User: The target is the HicB-like antitoxin of toxin-antitoxin system domain-containing protein.

Target sequence: MIREFNVVIEKDSDGYFVASIPNLKGCHTQAKSLDILMVRIQEAAEICLEFENQDSPSTEFVGIQKIVVEV

Starting antibody Fv, with heavy (H:) and light (L:) chains each numbered sequentially: VH: EVQLVQSGAEVKKPGSSVKVSCKASGGSSNYLDFSWVRQAPGQGLEWMGGILDVFNSTNYAQKFQGRVTITADESTSTAYMELSSLRSEDTAVYYCARGPTPREPIGFDSWGQGTLVTVSS VL: NFMLTQPHSVSESPGKTVTISCTRSSGSIGSNYIYWYQQRPGSAPTTVIYRNTNRPSGVPDRFSGSIDSSSNSASLTISGLKTEDEADYYCQSFDLSVYLIVFGGGTKLTVL

This is the structural model for those sequences.
Amino acid sequence: MIREFNVVIEKDSDGYFVASIPNLKGCHTQAKSLDILMVRIQEAAEICLEFENQDSPSTEFVGIQKIVVEV
Amino acid sequence: EVQLVQSGAEVKKPGSSVKVSCKASGGSSNYLDFSWVRQAPGQGLEWMGGILDVFNSTNYAQKFQGRVTITADESTSTAYMELSSLRSEDTAVYYCARGPTPREPIGFDSWGQGTLVTVSS
Amino acid sequence: NFMLTQPHSVSESPGKTVTISCTRSSGSIGSNYIYWYQQRPGSAPTTVIYRNTNRPSGVPDRFSGSIDSSSNSASLTISGLKTEDEADYYCQSFDLSVYLIVFGGGTKLTVL
């Protein structure tokens, strides 16, 4: 079975790329390059799916929106 | 087949710190996923914390948050656990443990021999 | 988060069968894998069951693991008991989303 996930990628102040998958709790990693990051987040996702709580409710992806908040 | 070898027994005074090492060799010794588990005399196993390298995270049980620091050195395949502000209740055997591959991050198939830390005045 | 509860001790005669329970306090026992460890006196633990039912190489097939959703528990069953099976046994589970590893309190098995 093929499952699809959305990866959120950010760059931190030290220049690392940080990836997370919102629909997989705890699924995150980082790397100094995007090529390495995509390899690592794929591995992290596979581990998260293998050890996922079997009774977790499923969710449907609807979208990602950026908002601006003046602070 | 990975083997975990820990540093020797230590006797410490209350209020001091201890740093226990755990060196991995053989098998897939080049990944850094380690957990630390302790056992007080006559008591059960208690997870203290661990490293999951693929998640770039180091995690601690709530009981030890703020007193324990877990680190690893890739170049020597060695993990470290430092416990500060020692009390007599910290007298225990401290084990390192890890799974057979990075894909088994939370089950253990390898255990160190244990390190007895005795905290006495 | 959850706790895993084991009986403090169990005993049985050589050649017989014993079952050690591991009951999960909240959430389903089937939500996460269960691991079982054997610890003989003075020794480090060793793994006898991983991922609910699997035996590592070298563990005799008289050791088996099972899950019972109706009692919300896992069980380690040891048939054909031998005196060398006298040890402490721990179950373990986890919640990977918060990286929490949970051990049961342990069960002392006496072979009489």

All structures and binding effects here are computed predictions, with nothing measured experimentally.

The first trial is H:Pro102→Leu in CDR-H3. The starting design, our initial template, has no reliable pose, so the proline's contacts are unknown. What is the predicted effect on complex formation?

Advisor: Complex formation is predicted to be disfavoured. The variant cannot be placed reliably either, so no contacts explain the decline.

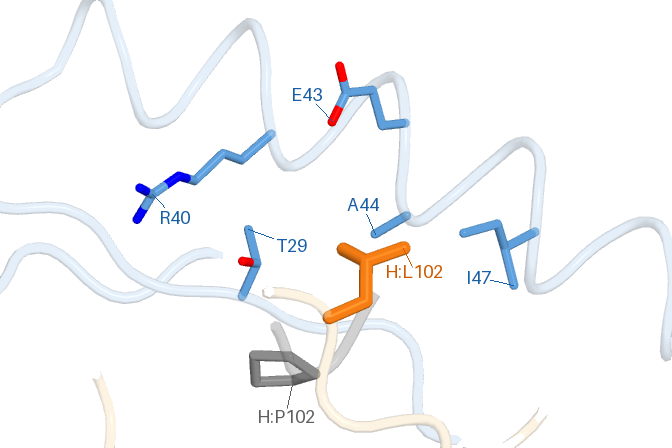
H:Pro102→Leu, with the old side chain gray, the new one orange, and target residues including Arg40, Glu43 and Ile47 blue. The close-ups each come from a single predicted structure, whose polar contacts are dashed; the text goes by what most predictions agree on, which may be fewer bonds.

User: Does H:Asn56→Gly in CDR-H2, where the contacts are also unknown, leave affinity intact?

Advisor: No, predicted affinity drops, and the pose stays uncertain. Glycine may make the loop too flexible, though that is only a guess.

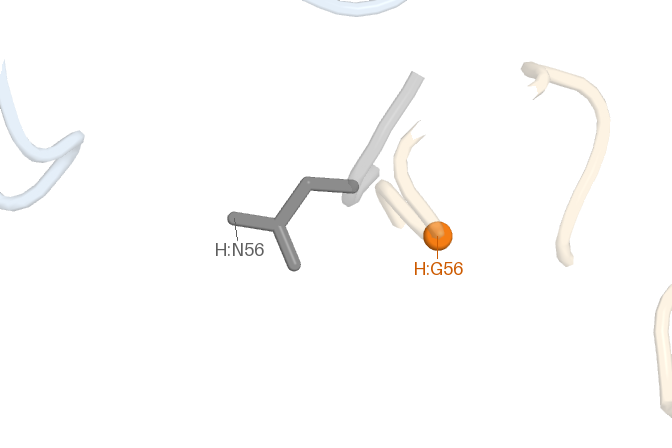
H:Asn56→Gly, with no target residue near enough to be drawn.

User: H:Asp53, in the same loop, has no assigned partners either. Tell me plainly whether H:Asp53→Tyr helps or harms binding.

Advisor: It harms predicted binding. A bulky ring replaces a small acid, but without a dependable pose the cause is unclear.

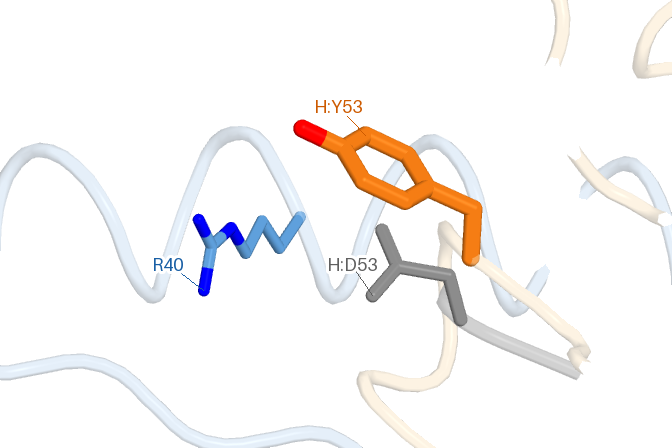
H:Asp53→Tyr with target Arg40.

User: Does H:Asn56→Ala + H:Ile106→Phe, at CDR-H2 and CDR-H3 positions with undefined contacts, bind more tightly than the template?

Advisor: Yes, it is predicted to bind more tightly, and it becomes the template. A credible pose emerges, with H:Ala56 against target Thr29 and Gln30, and H:Phe106 against target Phe51. A methyl group may suit the strand while the ring finds an aromatic partner on the helix, but neither mutation can be credited alone.

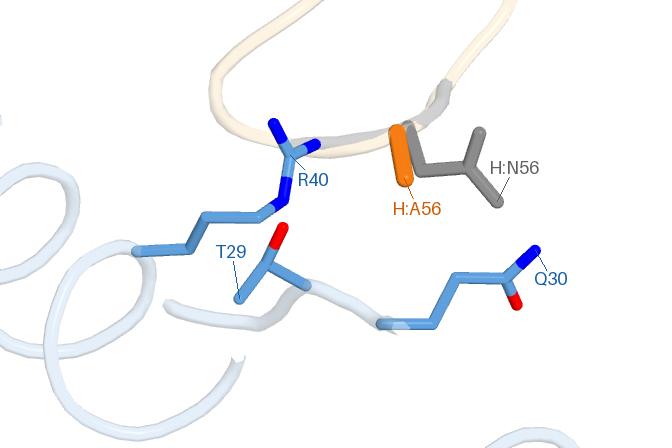
H:Asn56→Ala with target Thr29, Gln30 and Arg40.

User: In CDR-H3, H:Arg103 forms a salt bridge with target Glu46 and rests on Ile47. Does H:Arg103→Phe leave binding intact?

Advisor: No, predicted binding is severely impaired, and the pose becomes unreliable. This target helix is rich in glutamates, so it probably suits a flexible, positive side chain better than a rigid, neutral ring.

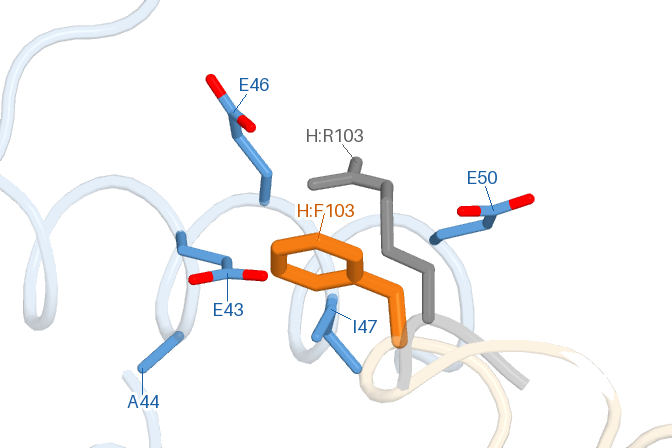
H:Arg103→Phe with target Glu43, Glu46, Ile47 and Glu50.

User: L:Ser31 in CDR-L1 hydrogen-bonds to target Asn53. L:Arg51 in CDR-L2 lies against target Glu50 and Phe51, forming a salt bridge with the glutamate. Rate L:Ser31→Thr + L:Arg51→Phe: helps, hurts, or neutral?

Advisor: It hurts predicted binding badly, leaving no trustworthy pose. Losing the charge pair is a plausible cause, but threonine's extra methyl group could also interfere, and this trial cannot separate them.

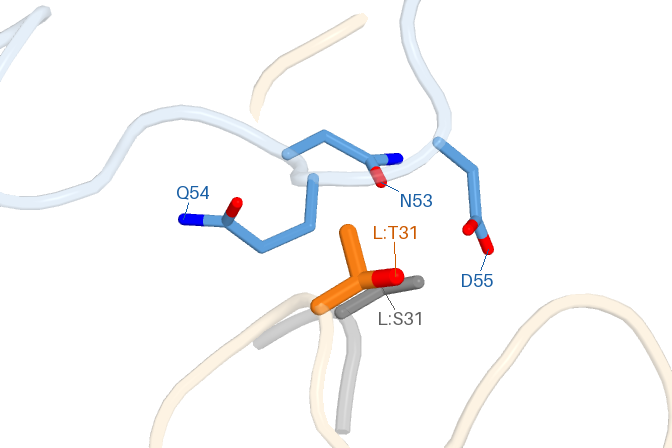
L:Ser31→Thr with target Asn53, Gln54 and Asp55.

User: L:Leu96 in CDR-L3 sits against target Phe51. Predict the effect of L:Leu96→Asn on complex formation.

Advisor: Complex formation is predicted to be strongly disfavoured, with no clear placement on the target. Asparagine is close to leucine in size but polar, which suggests that the target's ring needs a hydrophobic neighbour here.

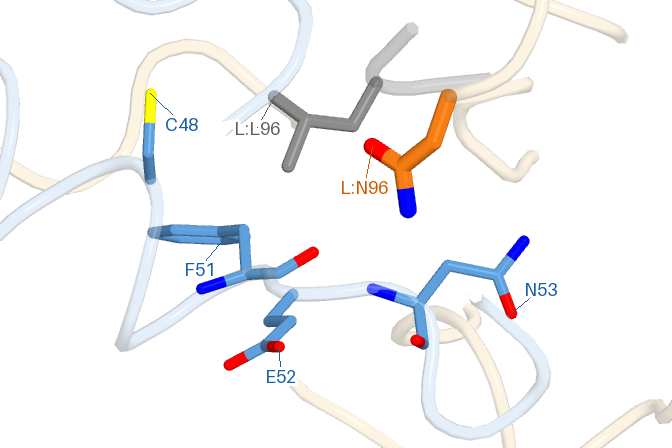
L:Leu96→Asn with target Cys48, Phe51, Glu52 and Asn53.

User: In CDR-H2, H:Val54 and H:Phe55 make backbone hydrogen bonds to target Thr29 and His28, respectively. Both contact target Ala44 and Ile47, with the valine also reaching Glu43 and the phenylalanine Cys48. Does H:Val54→Glu + H:Phe55→Thr leave affinity intact?

Advisor: No, computed affinity drops sharply, and the pose is no longer dependable. The pair probably strips hydrophobic cover from the helix while putting a negative charge near target Glu43. Each mutation's share is unknown.

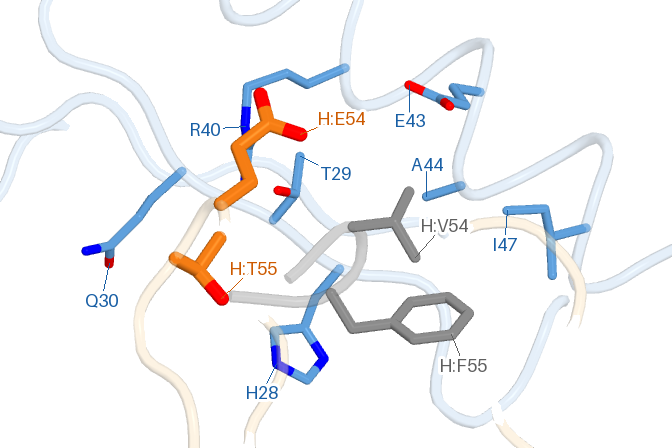
H:Val54→Glu + H:Phe55→Thr with target His28, Thr29, Glu43, Ala44 and Ile47.

User: L:Tyr35 in CDR-L1 only grazes target Phe51. Tell me plainly whether L:Tyr35→Val helps or harms.

Advisor: It greatly harms predicted binding, and no convincing pose remains. So faint a contact does not explain the loss. The tyrosine might instead support the neighbouring binder loops.

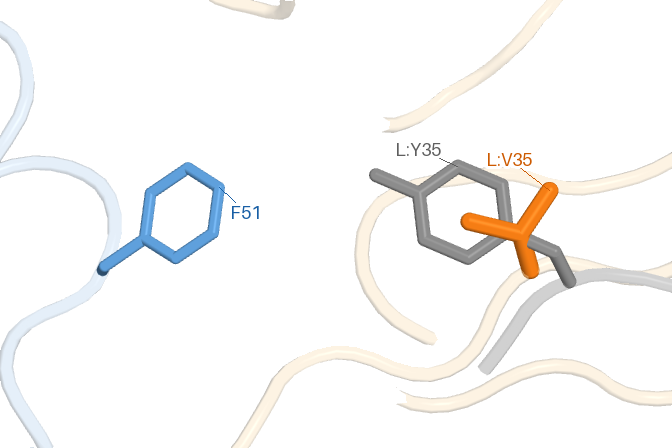
L:Tyr35→Val with target Phe51.

User: In the current template, H:Pro102 just brushes target Ile47. Does the H:Pro102→Lys variant bind more tightly?

Advisor: Yes, modelled binding is tighter, and this becomes the template. H:Lys102 lies along target Glu43 and forms a salt bridge with it. Complementary charge is the likely benefit, which fits leucine's poorer showing here, although that trial uses a different template.

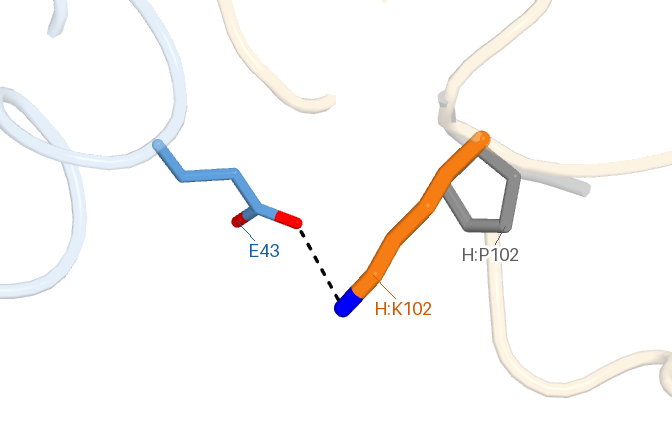
H:Pro102→Lys with target Glu43.

User: L:Tyr99 in CDR-L3 nestles against target Gly26 and His28, hydrogen-bonding to the glycine's backbone and to the histidine. Does L:Tyr99→His leave binding intact?

Advisor: Yes, and it improves predicted binding, so the mutation joins the template. L:His99 still touches both residues and bonds to the target Gly26 backbone, but the bond to target His28 is gone. The contacts do not explain the gain, though the smaller ring may fit more comfortably.

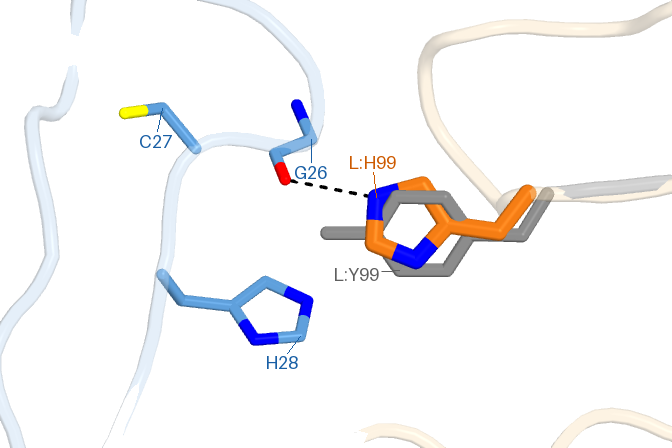
L:Tyr99→His with target Gly26, Cys27 and His28.

User: H:Arg103 still pairs with target Glu46 and leans on Ile47. Rate H:Arg103→Lys: helps, hurts, or neutral?

Advisor: It is about neutral in the prediction, so the template keeps arginine. H:Lys103 only skims target Ile47 and Phe51, and H:Lys102 loses its packing against target Glu43. Since lysine is tolerated and phenylalanine is not, positive charge or flexibility may matter more than the particular bridge to target Glu46.

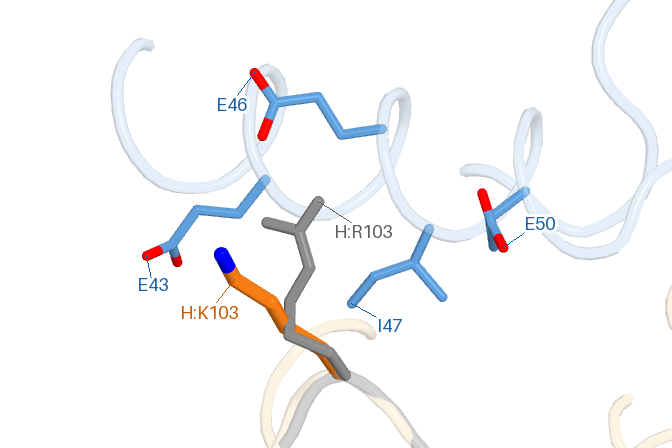
H:Arg103→Lys with target Glu43, Glu46, Ile47 and Glu50.

User: H:Arg103 has those same partners, while L:His99 touches target Gly26 and His28 and bonds to the glycine's backbone. Predict the effect of H:Arg103→Lys + L:His99→Phe on complex formation.

Advisor: Complex formation is predicted to be disfavoured. L:Phe99 keeps the packing but lacks the hydrogen bond, and H:Lys103 makes only glancing contacts. Other contacts shift too, with H:Lys102 and L:Ser97 losing their packing against target Glu43 and Lys25. Because the lysine alone is about neutral, suspicion falls on phenylalanine's nonpolar ring, at least in this combination.

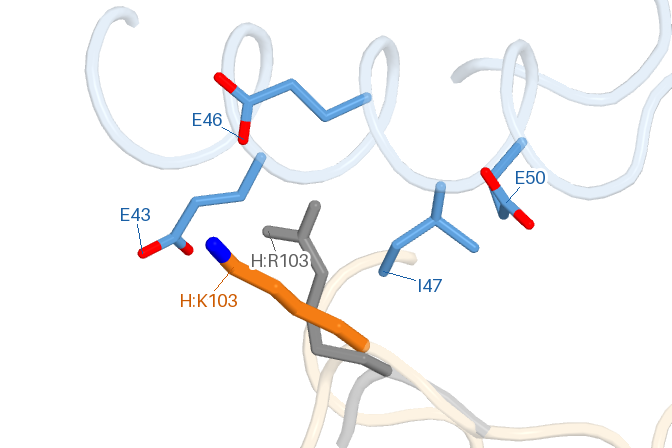
H:Arg103→Lys, one of the paired mutations, with target Glu43, Glu46, Ile47 and Glu50.

User: H:Glu104 in CDR-H3 has only marginal contact with target Phe51. Does H:Glu104→Met leave affinity intact?

Advisor: No, affinity is expected to drop. Methionine finds no lasting target partner. H:Arg103 loses target Glu46 and Ile47, while H:Lys102 switches its salt bridge from target Glu43 to Glu46. New contacts, including a bridge from H:Asp53 to target Arg40, apparently do not compensate. The binder's glutamate may help orient its two positive neighbours.

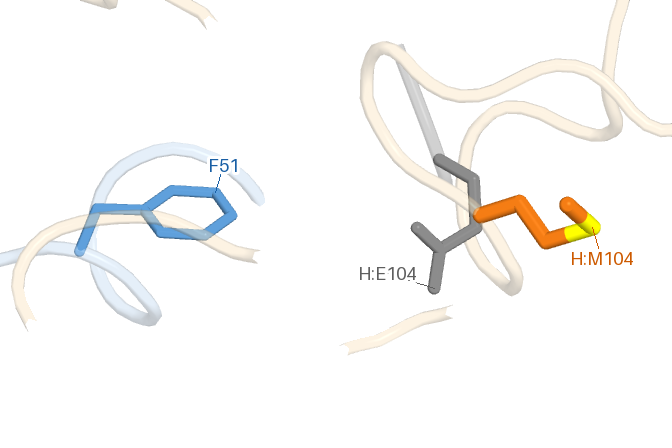
H:Glu104→Met with target Phe51.

User: H:Val54 bonds through the backbone to target Thr29 and fits against Glu43, Ala44 and Ile47, while L:His99 engages target Gly26 and His28. Tell me plainly whether H:Val54→Tyr + L:His99→Gln helps or harms.

Advisor: It harms predicted binding severely and leaves the pose unresolved. Tyrosine may be too large for valine's space, and glutamine may not reproduce the ring's packing. Either or both could be responsible.

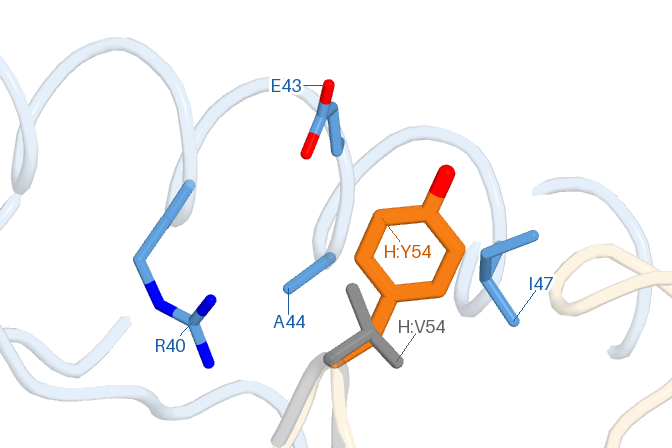
H:Val54→Tyr with target Arg40, Glu43, Ala44 and Ile47.

User: H:Ser57 in CDR-H2 lightly touches target His28, which L:His99 contacts along with Gly26. Does H:Ser57→Ala + L:His99→Tyr bind more tightly than the template?

Advisor: No, modelled binding is weaker. H:Ala57 has no persistent target contact, and L:Tyr99 keeps the bond and packing at target Gly26 but misses His28. H:Val54 gains a backbone hydrogen bond to target Arg40. The decline fits the earlier preference for histidine over tyrosine, so alanine's own effect is unclear.

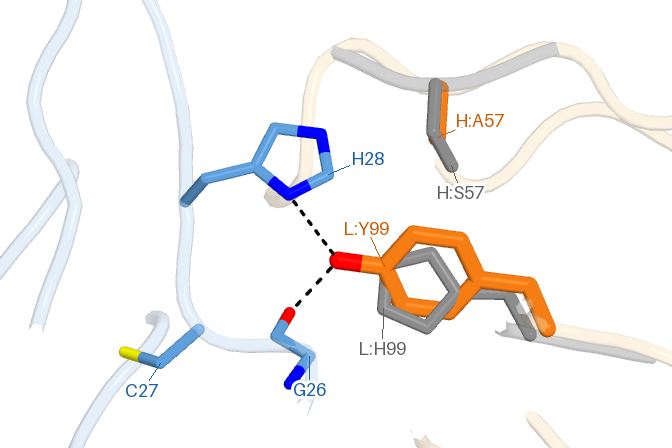
H:Ser57→Ala + L:His99→Tyr with target Gly26, Cys27 and His28.

User: L:Ser97 in CDR-L3 rests against target Lys25. Does L:Ser97→Met leave binding intact?

Advisor: Yes, predicted binding is essentially untouched, and the template keeps serine. L:Met97 still meets target Lys25, and L:Leu96 now reaches it too. Extra contact with a flexible loop lysine seems to add little.

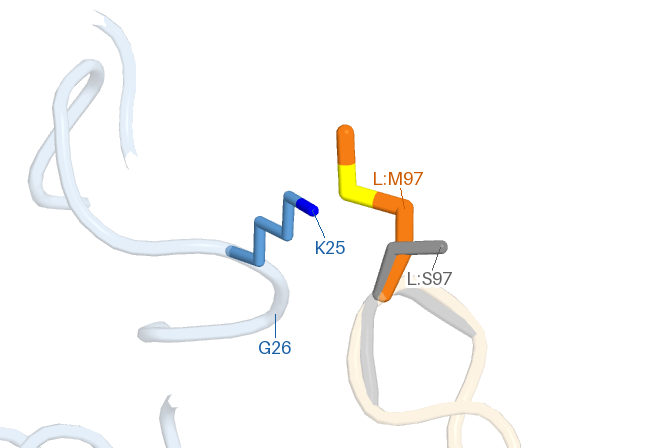
L:Ser97→Met with target Lys25 and Gly26.

User: Which design ranks highest overall?

Advisor: The one carrying H:Asn56→Ala + H:Pro102→Lys + H:Ile106→Phe + L:Tyr99→His. It is predicted to bind far better than the starting design, with a confidently modelled interface.

Final sequence: VH: EVQLVQSGAEVKKPGSSVKVSCKASGGSSNYLDFSWVRQAPGQGLEWMGGILDVFASTNYAQKFQGRVTITADESTSTAYMELSSLRSEDTAVYYCARGPTKREPFGFDSWGQGTLVTVSS VL: NFMLTQPHSVSESPGKTVTISCTRSSGSIGSNYIYWYQQRPGSAPTTVIYRNTNRPSGVPDRFSGSIDSSSNSASLTISGLKTEDEADYYCQSFDLSVHLIVFGGGTKLTVL

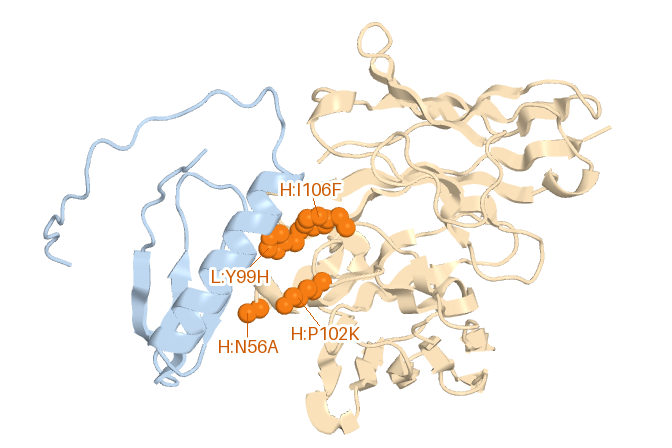
The whole final complex, with the target pale blue, the binder pale orange, and side chains that differ from the start as orange spheres.

User: What does this target want from a binder?

Advisor: The predictions favour hydrophobic and aromatic side chains around target Phe51, supplied by H:Pro105, H:Phe106, L:Tyr33, L:Phe94 and L:Leu96. They also favour a compact H:Val54 and an aromatic H:Phe55, which cover target Ala44 and Ile47 while making backbone hydrogen bonds to the target strand at Thr29 and His28. The small H:Ala56 sits alongside, against target Gln30.

Along the acidic helix they favour positive charge, with H:Lys102, H:Arg103 and L:Arg51 facing target Glu43, Glu46 and Glu50, respectively. At the target's loops, the small polar ring of L:His99 is preferred beside Gly26, and L:Ser31 offers a hydrogen bond to Asn53.

The predictions argue against making the hydrophobic contacts polar, crowding the H:Val54 site, or trading the arginines for aromatic rings, although some of that evidence comes from paired mutations. They also favour keeping L:Tyr35 and H:Glu104, which hardly reach the target but may hold the contacting loops in shape.